# Antibody Fv variants against a Bacteroidota Activator of Hsp90 ATPase 1 family protein

The target was an Activator of Hsp90 ATPase 1 family protein from Bacteroidota: MVFSVINCNLSIRGNYMKLVEISAKINAPIEKVWKFWNDTEHVKKWNKASPNWHTPHAENDLRENGGFNIIMEAKDKSFSFDFSGRYTKVICQKEIAFTLGDQRKVDIIFNDKGDHIEIIETFEAEQENPIEMQQKGWQSILNNFKKYVESH

Starting Fv, with heavy (HC) and light (LC) chains each numbered sequentially: VH: QVQLVQSGAEVKKPGSSVKVSCKASGGTSAYIQDSWVRQAPGQGLEYLGYIDPKHLTSRYNQKFKGRVTITADKSTSTAYMELSSLRSEDTAVYYCARHRIQFFLFSPFKYWGQGTMVTVSS VL: DVVMTQSPLSLPVTLGQPASISCRSSQSLAEGDFAQDLYWFQQRPGQSPRRLIYKASYRDSGVPDRFSGSGSGTDFTLKISRVEAEDVGVYYCMQALSLPFTFGQGTKLEIK

Co-folded model of the target and the binder:
Amino acid sequence: MVFSVINCNLSIRGNYMKLVEISAKINAPIEKVWKFWNDTEHVKKWNKASPNWHTPHAENDLRENGGFNIIMEAKDKSFSFDFSGRYTKVICQKEIAFTLGDQRKVDIIFNDKGDHIEIIETFEAEQENPIEMQQKGWQSILNNFKKYVESH
Amino acid sequence: QVQLVQSGAEVKKPGSSVKVSCKASGGTSAYIQDSWVRQAPGQGLEYLGYIDPKHLTSRYNQKFKGRVTITADKSTSTAYMELSSLRSEDTAVYYCARHRIQFFLFSPFKYWGQGTMVTVSS
Amino acid sequence: DVVMTQSPLSLPVTLGQPASISCRSSQSLAEGDFAQDLYWFQQRPGQSPRRLIYKASYRDSGVPDRFSGSGSGTDFTLKISRVEAEDVGVYYCMQALSLPFTFGQGTKLEIK
């Protein structure tokens, strides 16, 4: 697993935004990877960072200016979170970009290497949690996707 | 940079109700939840429940069994906690606290109100 | 409910000396393999609680680096490397893995 943190030291006029990168190597064909990433019935099964969470609902209008809405919930029902966004770019089997409800940007590249798919996901960090924790959490979801795709 | 300002102290009789307000200013508008915690004189902290003001959904500590109601008014950025059927042991300072839940990255109780003393006496 | 047990409950400390507070939970506070849902709060006399440490080991902004948190699973520690007069107050650990969120009994730190 390869990751990097990009620090942009902007002038005092600009906001400081940290970009975080995560990646995974997926031993499956691009058609399967793309379908399992975007199909809401699959999303509901793999989209979790730990066993304490599940995803009871997912909606996905996969097109530029389309929206997605994923309800993530702690299994003991102590919390639920509406993970939603709006697509800014959809390039079939190659790239997805979107903005989240707090306007942070996410970009996902699907590189077809022939014998495997390399997924590279880059997101703007939020300010409340440590960068390392955010990276580990997002990477855990991506790893769970890898496990799911490769076992089904 | 988030400020939470609570309503003033109250003196109540047993069997009545109290409603404490918590007005928020500053900070982000996304993924906010407001929690309520109390502290009896000389005692520790006790969690009451929370509200998600975006979806107006609340969850409560079962210890209070329907005596607590937490609501919010999005237009005024104000949350409310109402405790009914008051008893002398409900005498406490009541705090509101704010947190974000971002994905699975829950960050509880980063911001606290100043507290509201509620005294229950005959 | 998850039970949180602190020790000691009273902690007299000489200025400039280290202090250590233990917190034990009745069940693991691990969130997957990436977080521990354990938090430390300081309450100075007459004030609201202030969060010091989140996710067991991360200092909040503005918290002096003489404060540190460690631990995993069921055993956690808050350390102050050199106690200062402003550190007087009560320290609470809290779990936020499951409802209801529960606090330890508190540890009262005093200068002797």

All structures and outcomes here were computed, so each verdict reflects a predicted interface score and not a measured affinity.

Candidate 1. LC p.Leu97Arg had a neutral predicted effect. In CDR-L3, leucine had only grazed target Asn52 and Asp76, whereas arginine lay against Asn52 and hydrogen-bonded to it. The added bond brought no evident advantage, and the starting design remained the parent.

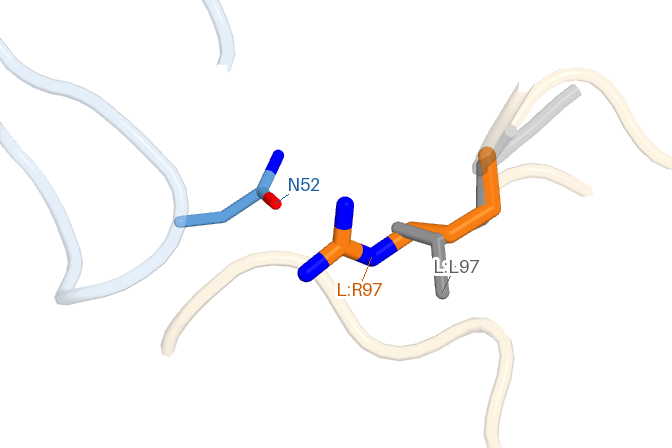
LC p.Leu97Arg beside target Asn52, with the old side chain in gray, the new one in orange and the target in blue. Dashes in these pictures mark polar contacts in a single prediction; some don't hold up in repeat predictions, and the text doesn't count them.

Candidate 2. LC p.Glu31Phe was superior by the score and became the parent. This CDR-L1 glutamate had hydrogen-bonded to target Trp53, and phenylalanine instead packed against Trp53 and Ser50. Covering the tryptophan with a nonpolar group probably suited this loop better than holding a charge beside it.

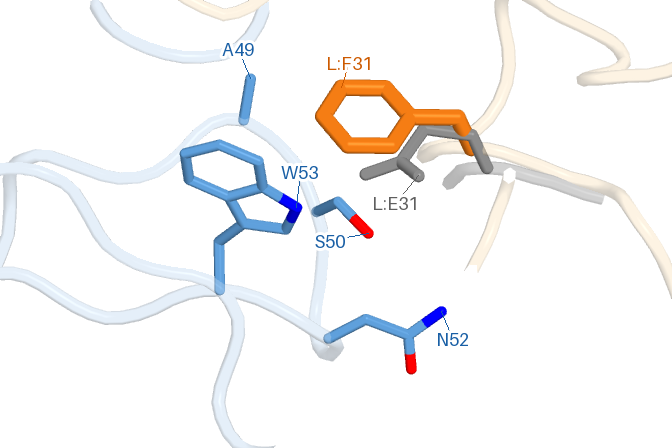
LC p.Glu31Phe with target Ala49, Ser50, Asn52 and Trp53.

Candidate 3. HC p.Lys54Gln with HC p.Arg100Tyr scored level with the parent, and neither was kept. In CDR-H2, glutamine gave up the lysine's salt bridge to target Asp82 and found no stable partner. In CDR-H3, tyrosine still touched target Glu128 but lacked the arginine's salt bridge. These charge pairs may have contributed little, although the changes could also have offset each other.

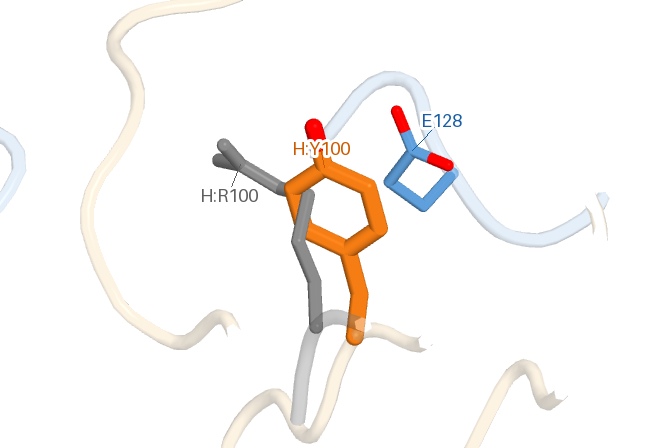
HC p.Arg100Tyr beside target Glu128.

Candidate 4. For HC p.Tyr31Gln with HC p.Phe103Pro, the predicted effect was neutral, and the parent stayed. The CDR-H1 tyrosine had contacted target Phe81, Gly101 and Asp102, hydrogen-bonding to the backbone of the latter two. Glutamine kept Phe81 and bonded to the target Asp82 backbone instead. In CDR-H3, proline retained target Phe81 and Phe83 but lost Met72, Trp138 and Ile141. A gain at one site might have masked a loss at the other.

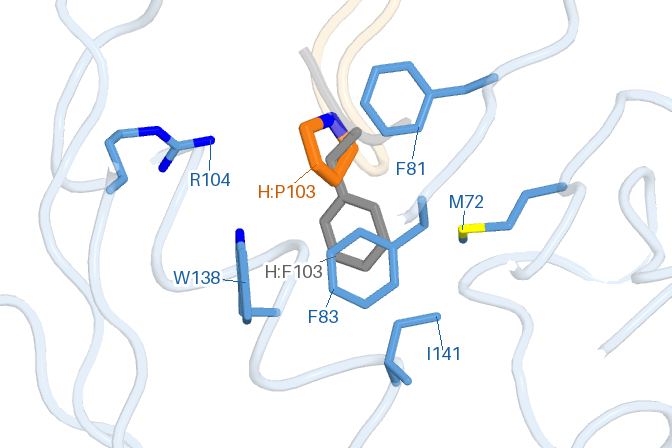
HC p.Phe103Pro among target Met72, Phe81, Phe83, Arg104, Trp138 and Ile141.

Candidate 5. HC p.Tyr31Gln with HC p.Arg100Leu had a positive predicted effect, and both were carried forward. Glutamine stayed against target Phe81 and exchanged the tyrosine's bonds to the Gly101 and Asp102 backbone for bonds to the Ser80 and Asp82 backbone. Leucine touched target Glu128 without the former salt bridge. HC Gln33 took over from HC Tyr50 in bonding to the target Ser78 backbone, HC Ile101 met target Phe79, and LC Phe31 reached target Ala49. An amide can both donate and accept hydrogen bonds, which plausibly suited the target strand, but neither change was tested alone.

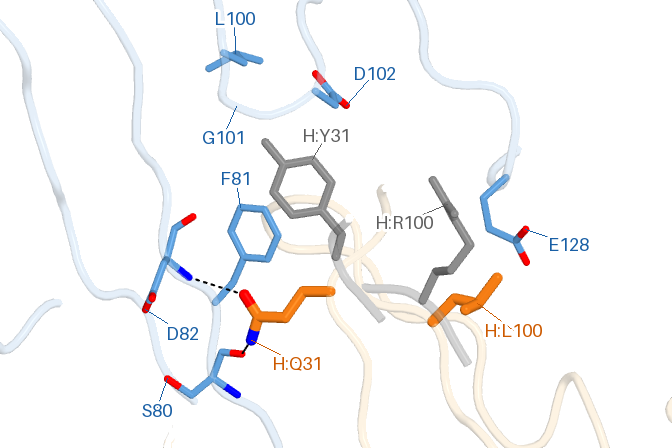
HC p.Tyr31Gln and HC p.Arg100Leu with target Ser80, Phe81, Asp82, Gly101, Asp102 and Glu128.

Candidate 6. LC p.Phe31Leu was comparable to the parent by the score and was not adopted. Leucine preserved the packing against target Ser50 and Trp53 but fell short of Ala49, while HC Phe104 traded target Ala49 for Trp53. A nonpolar side chain apparently sufficed here, even without a ring.

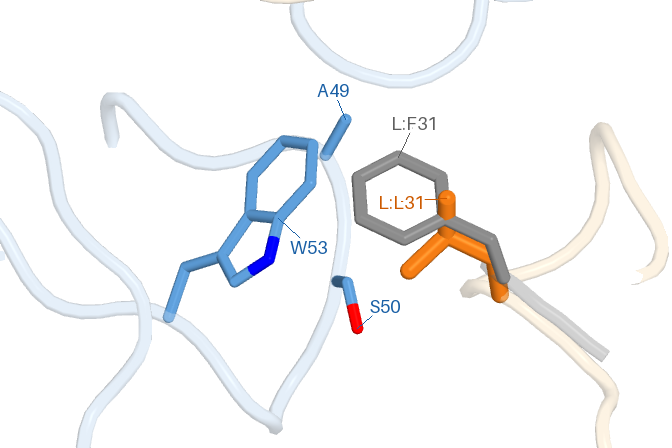
LC p.Phe31Leu with target Ala49, Ser50 and Trp53.

Candidate 7. HC p.Leu105Met left the score essentially unchanged, so leucine stayed. Both side chains rested against target Asn129, Met133 and Gln134 from CDR-H3, as might be expected of hydrophobic residues of similar size.

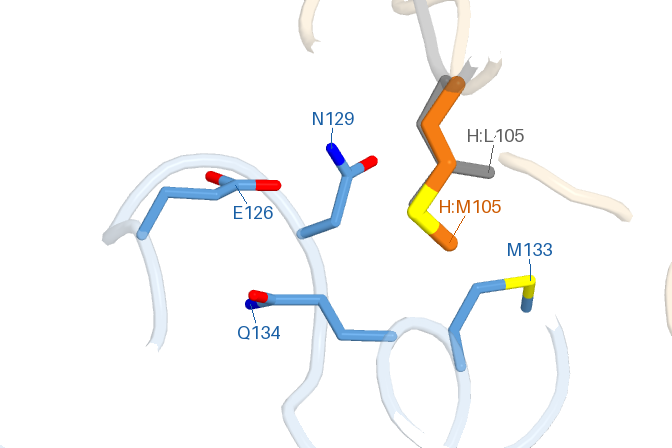
HC p.Leu105Met with target Glu126, Asn129, Met133 and Gln134.

Candidate 8. The predicted effect of LC p.Gly32Ala was neutral, and glycine was retained. This CDR-L1 position had made only glancing contact with target Ala49 and Ser50. Alanine settled against Ser50 while LC Phe31 lost target Ala49, suggesting little net gain in packing.

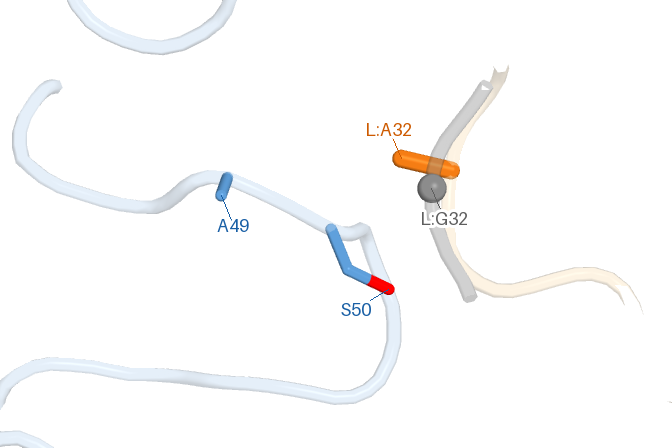
LC p.Gly32Ala beside target Ala49 and Ser50.

Candidate 9. HC p.Phe103Leu scored on a par with the parent and was set aside. Phenylalanine had occupied a hydrophobic patch formed by target Met72, Phe81, Phe83, Trp138 and Ile141, of which leucine reached only the aromatic residues. HC Phe104 gained contact with target Phe81, perhaps compensating in part. HC His55 also lost a hydrogen bond to target Asp82.

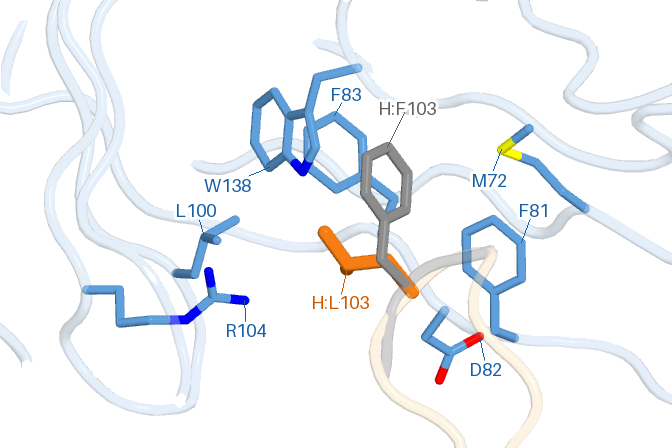
HC p.Phe103Leu with target residues including Met72, Phe81, Phe83 and Trp138.

Candidate 10. HC p.Phe103Thr made no appreciable difference to the score and was not kept. Threonine likewise held target Phe81, Phe83 and Trp138 while losing Met72 and Ile141, and HC Phe104 picked up target Met72. Tolerance of a small, partly polar residue suggested that the full ring was dispensable.

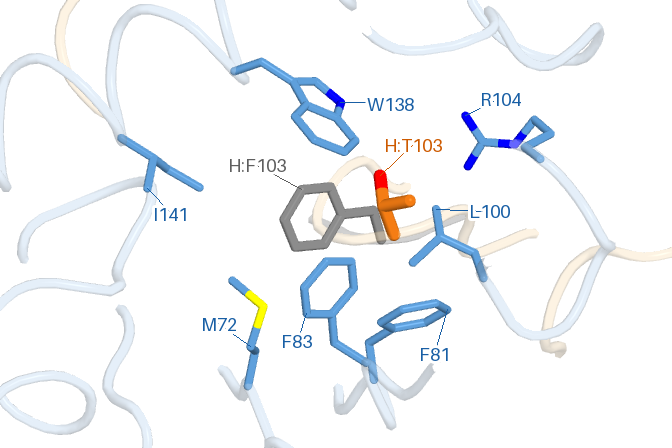
HC p.Phe103Thr with target residues including Met72, Phe81, Phe83, Trp138 and Ile141.

Candidate 11. With LC p.Ser98Arg, the predicted effect was neutral, and serine remained. The CDR-L3 serine had scarcely reached target Asp76, whereas arginine hydrogen-bonded to target Asn52. As at LC position 97, bonding to that asparagine appeared to add little.

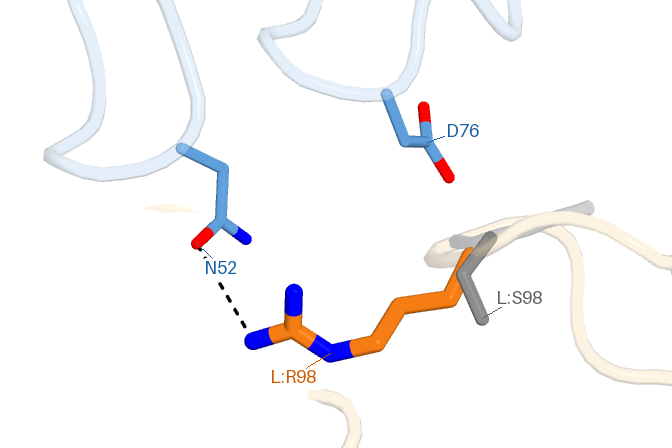
LC p.Ser98Arg with target Asn52 and Asp76.

Candidate 12. LC p.Leu99Lys was inferior by the score and was dropped. The CDR-L3 leucine had packed against target Ser78 and hydrogen-bonded through its own backbone to target Asp76. Lysine kept the packing but lost the bond, and LC Phe101 parted from target Ser78, although HC Tyr50 regained its bond to that serine's backbone. A flexible, charged side chain may have unsettled the fit against this target loop, which carries its own positive charge at Lys77.

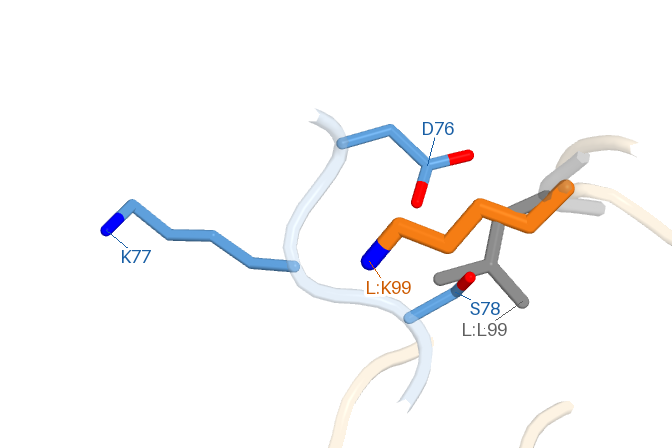
LC p.Leu99Lys with target Asp76, Lys77 and Ser78.

Candidate 13. LC p.Ser98Glu roughly tied with the parent and was not retained. Like serine, glutamate only brushed target Asp76. With either charge tolerated, this position seemed peripheral to the interface.

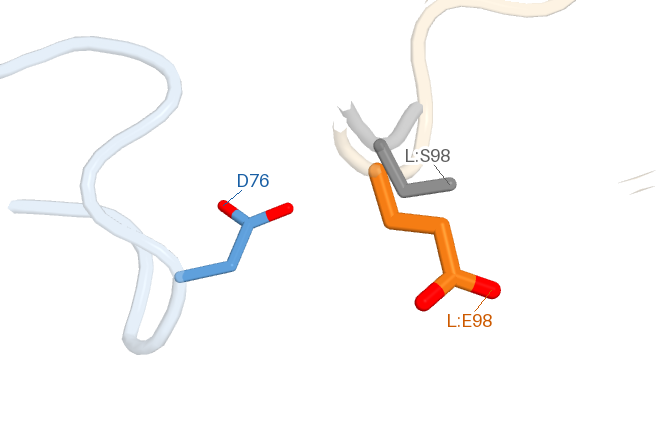
LC p.Ser98Glu beside target Asp76.

Candidate 14. The predicted effect of HC p.Phe106Pro was positive, making this candidate the parent. Phenylalanine in CDR-H3 had contacted target Phe79, while proline lay against both Phe79 and Trp53. HC Phe104 also gained target Trp53, HC Gln31 packed against target Asp82, and the bond to the target Ser80 backbone passed from HC Gln31 to HC Gln33. Proline restricts the backbone and sits well against aromatic rings, so it may have seated the loop more snugly.

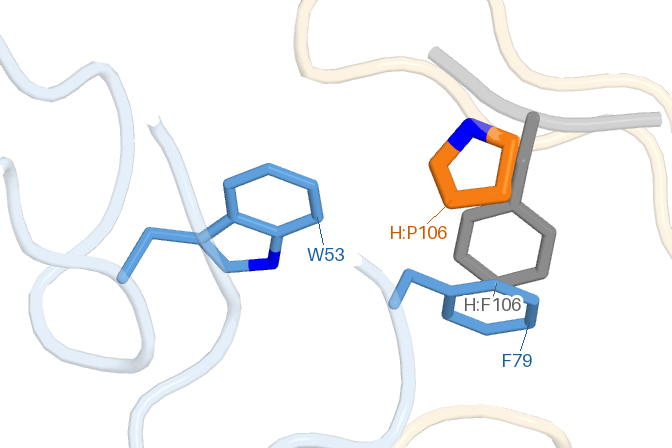
HC p.Phe106Pro with target Trp53 and Phe79.

Candidate 15. HC p.Phe103Lys was about equal to the parent by the score and was not adopted. Lysine kept target Met72, Phe81, Phe83 and Trp138 but lost Ile141, and HC Phe104 lost target Met72. The lysine's hydrocarbon stem may have stood in for the ring, though the contacts did not explain why its charge was tolerated.

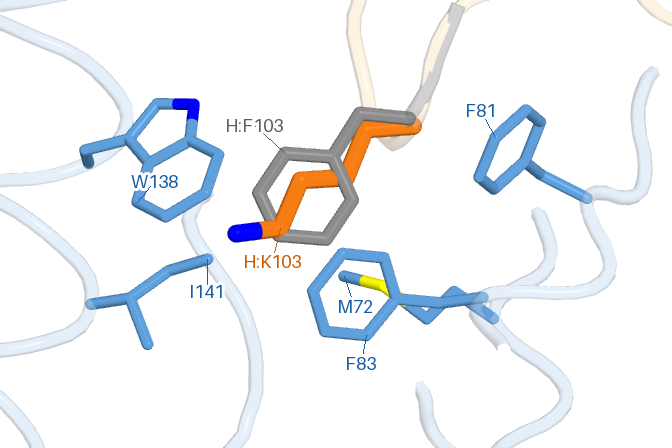
HC p.Phe103Lys among target Met72, Phe81, Phe83, Trp138 and Ile141.

Candidate 14 ranked highest overall and was far superior to the start by the score, with a confidently predicted interface. It carried HC p.Tyr31Gln, HC p.Arg100Leu, HC p.Phe106Pro and LC p.Glu31Phe.

Its sequence: VH: QVQLVQSGAEVKKPGSSVKVSCKASGGTSAQIQDSWVRQAPGQGLEYLGYIDPKHLTSRYNQKFKGRVTITADKSTSTAYMELSSLRSEDTAVYYCARHLIQFFLPSPFKYWGQGTMVTVSS VL: DVVMTQSPLSLPVTLGQPASISCRSSQSLAFGDFAQDLYWFQQRPGQSPRRLIYKASYRDSGVPDRFSGSGSGTDFTLKISRVEAEDVGVYYCMQALSLPFTFGQGTKLEIK

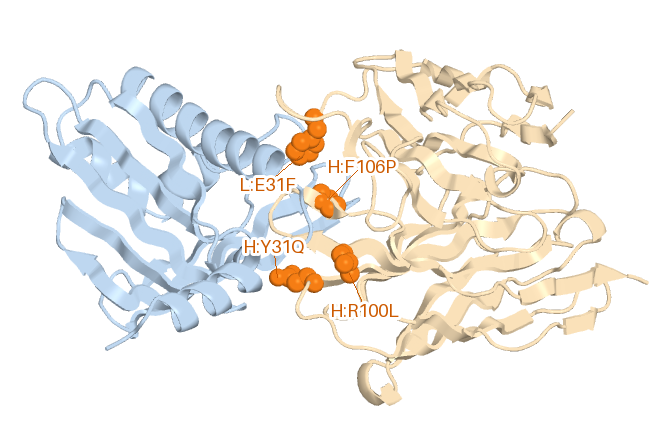
The whole final complex, with the target in pale blue, the binder in pale orange and the side chains that differ from the start as orange spheres.

Against this target, the predictions favored a largely nonpolar CDR-H3. HC Ile101, Phe103, Phe104 and Pro106 together covered target Trp53, Phe79, Phe81, Phe83 and Trp138, with leucine or methionine at HC 105 against target Met133. Fit seemed to matter more than bulk: proline outranked phenylalanine at HC 106, and HC 103 accepted leucine, threonine or lysine. At LC 31, beside target Trp53, they favored a nonpolar residue, either phenylalanine or leucine.

Around that core, the favored model placed HC Gln31 and Gln33 along the target backbone at Ser78, Ser80 and Asp82, although glutamine at HC 31 showed a benefit only together with leucine at HC 100. LC Leu99 held the target loop at Asp76 and Ser78, while HC Lys110 and LC Arg51, neither of which was varied, formed salt bridges with target Glu128. The predictions argued against lysine at LC 99 and glutamate at LC 31, and gave no reward for added hydrogen bonds to target Asn52.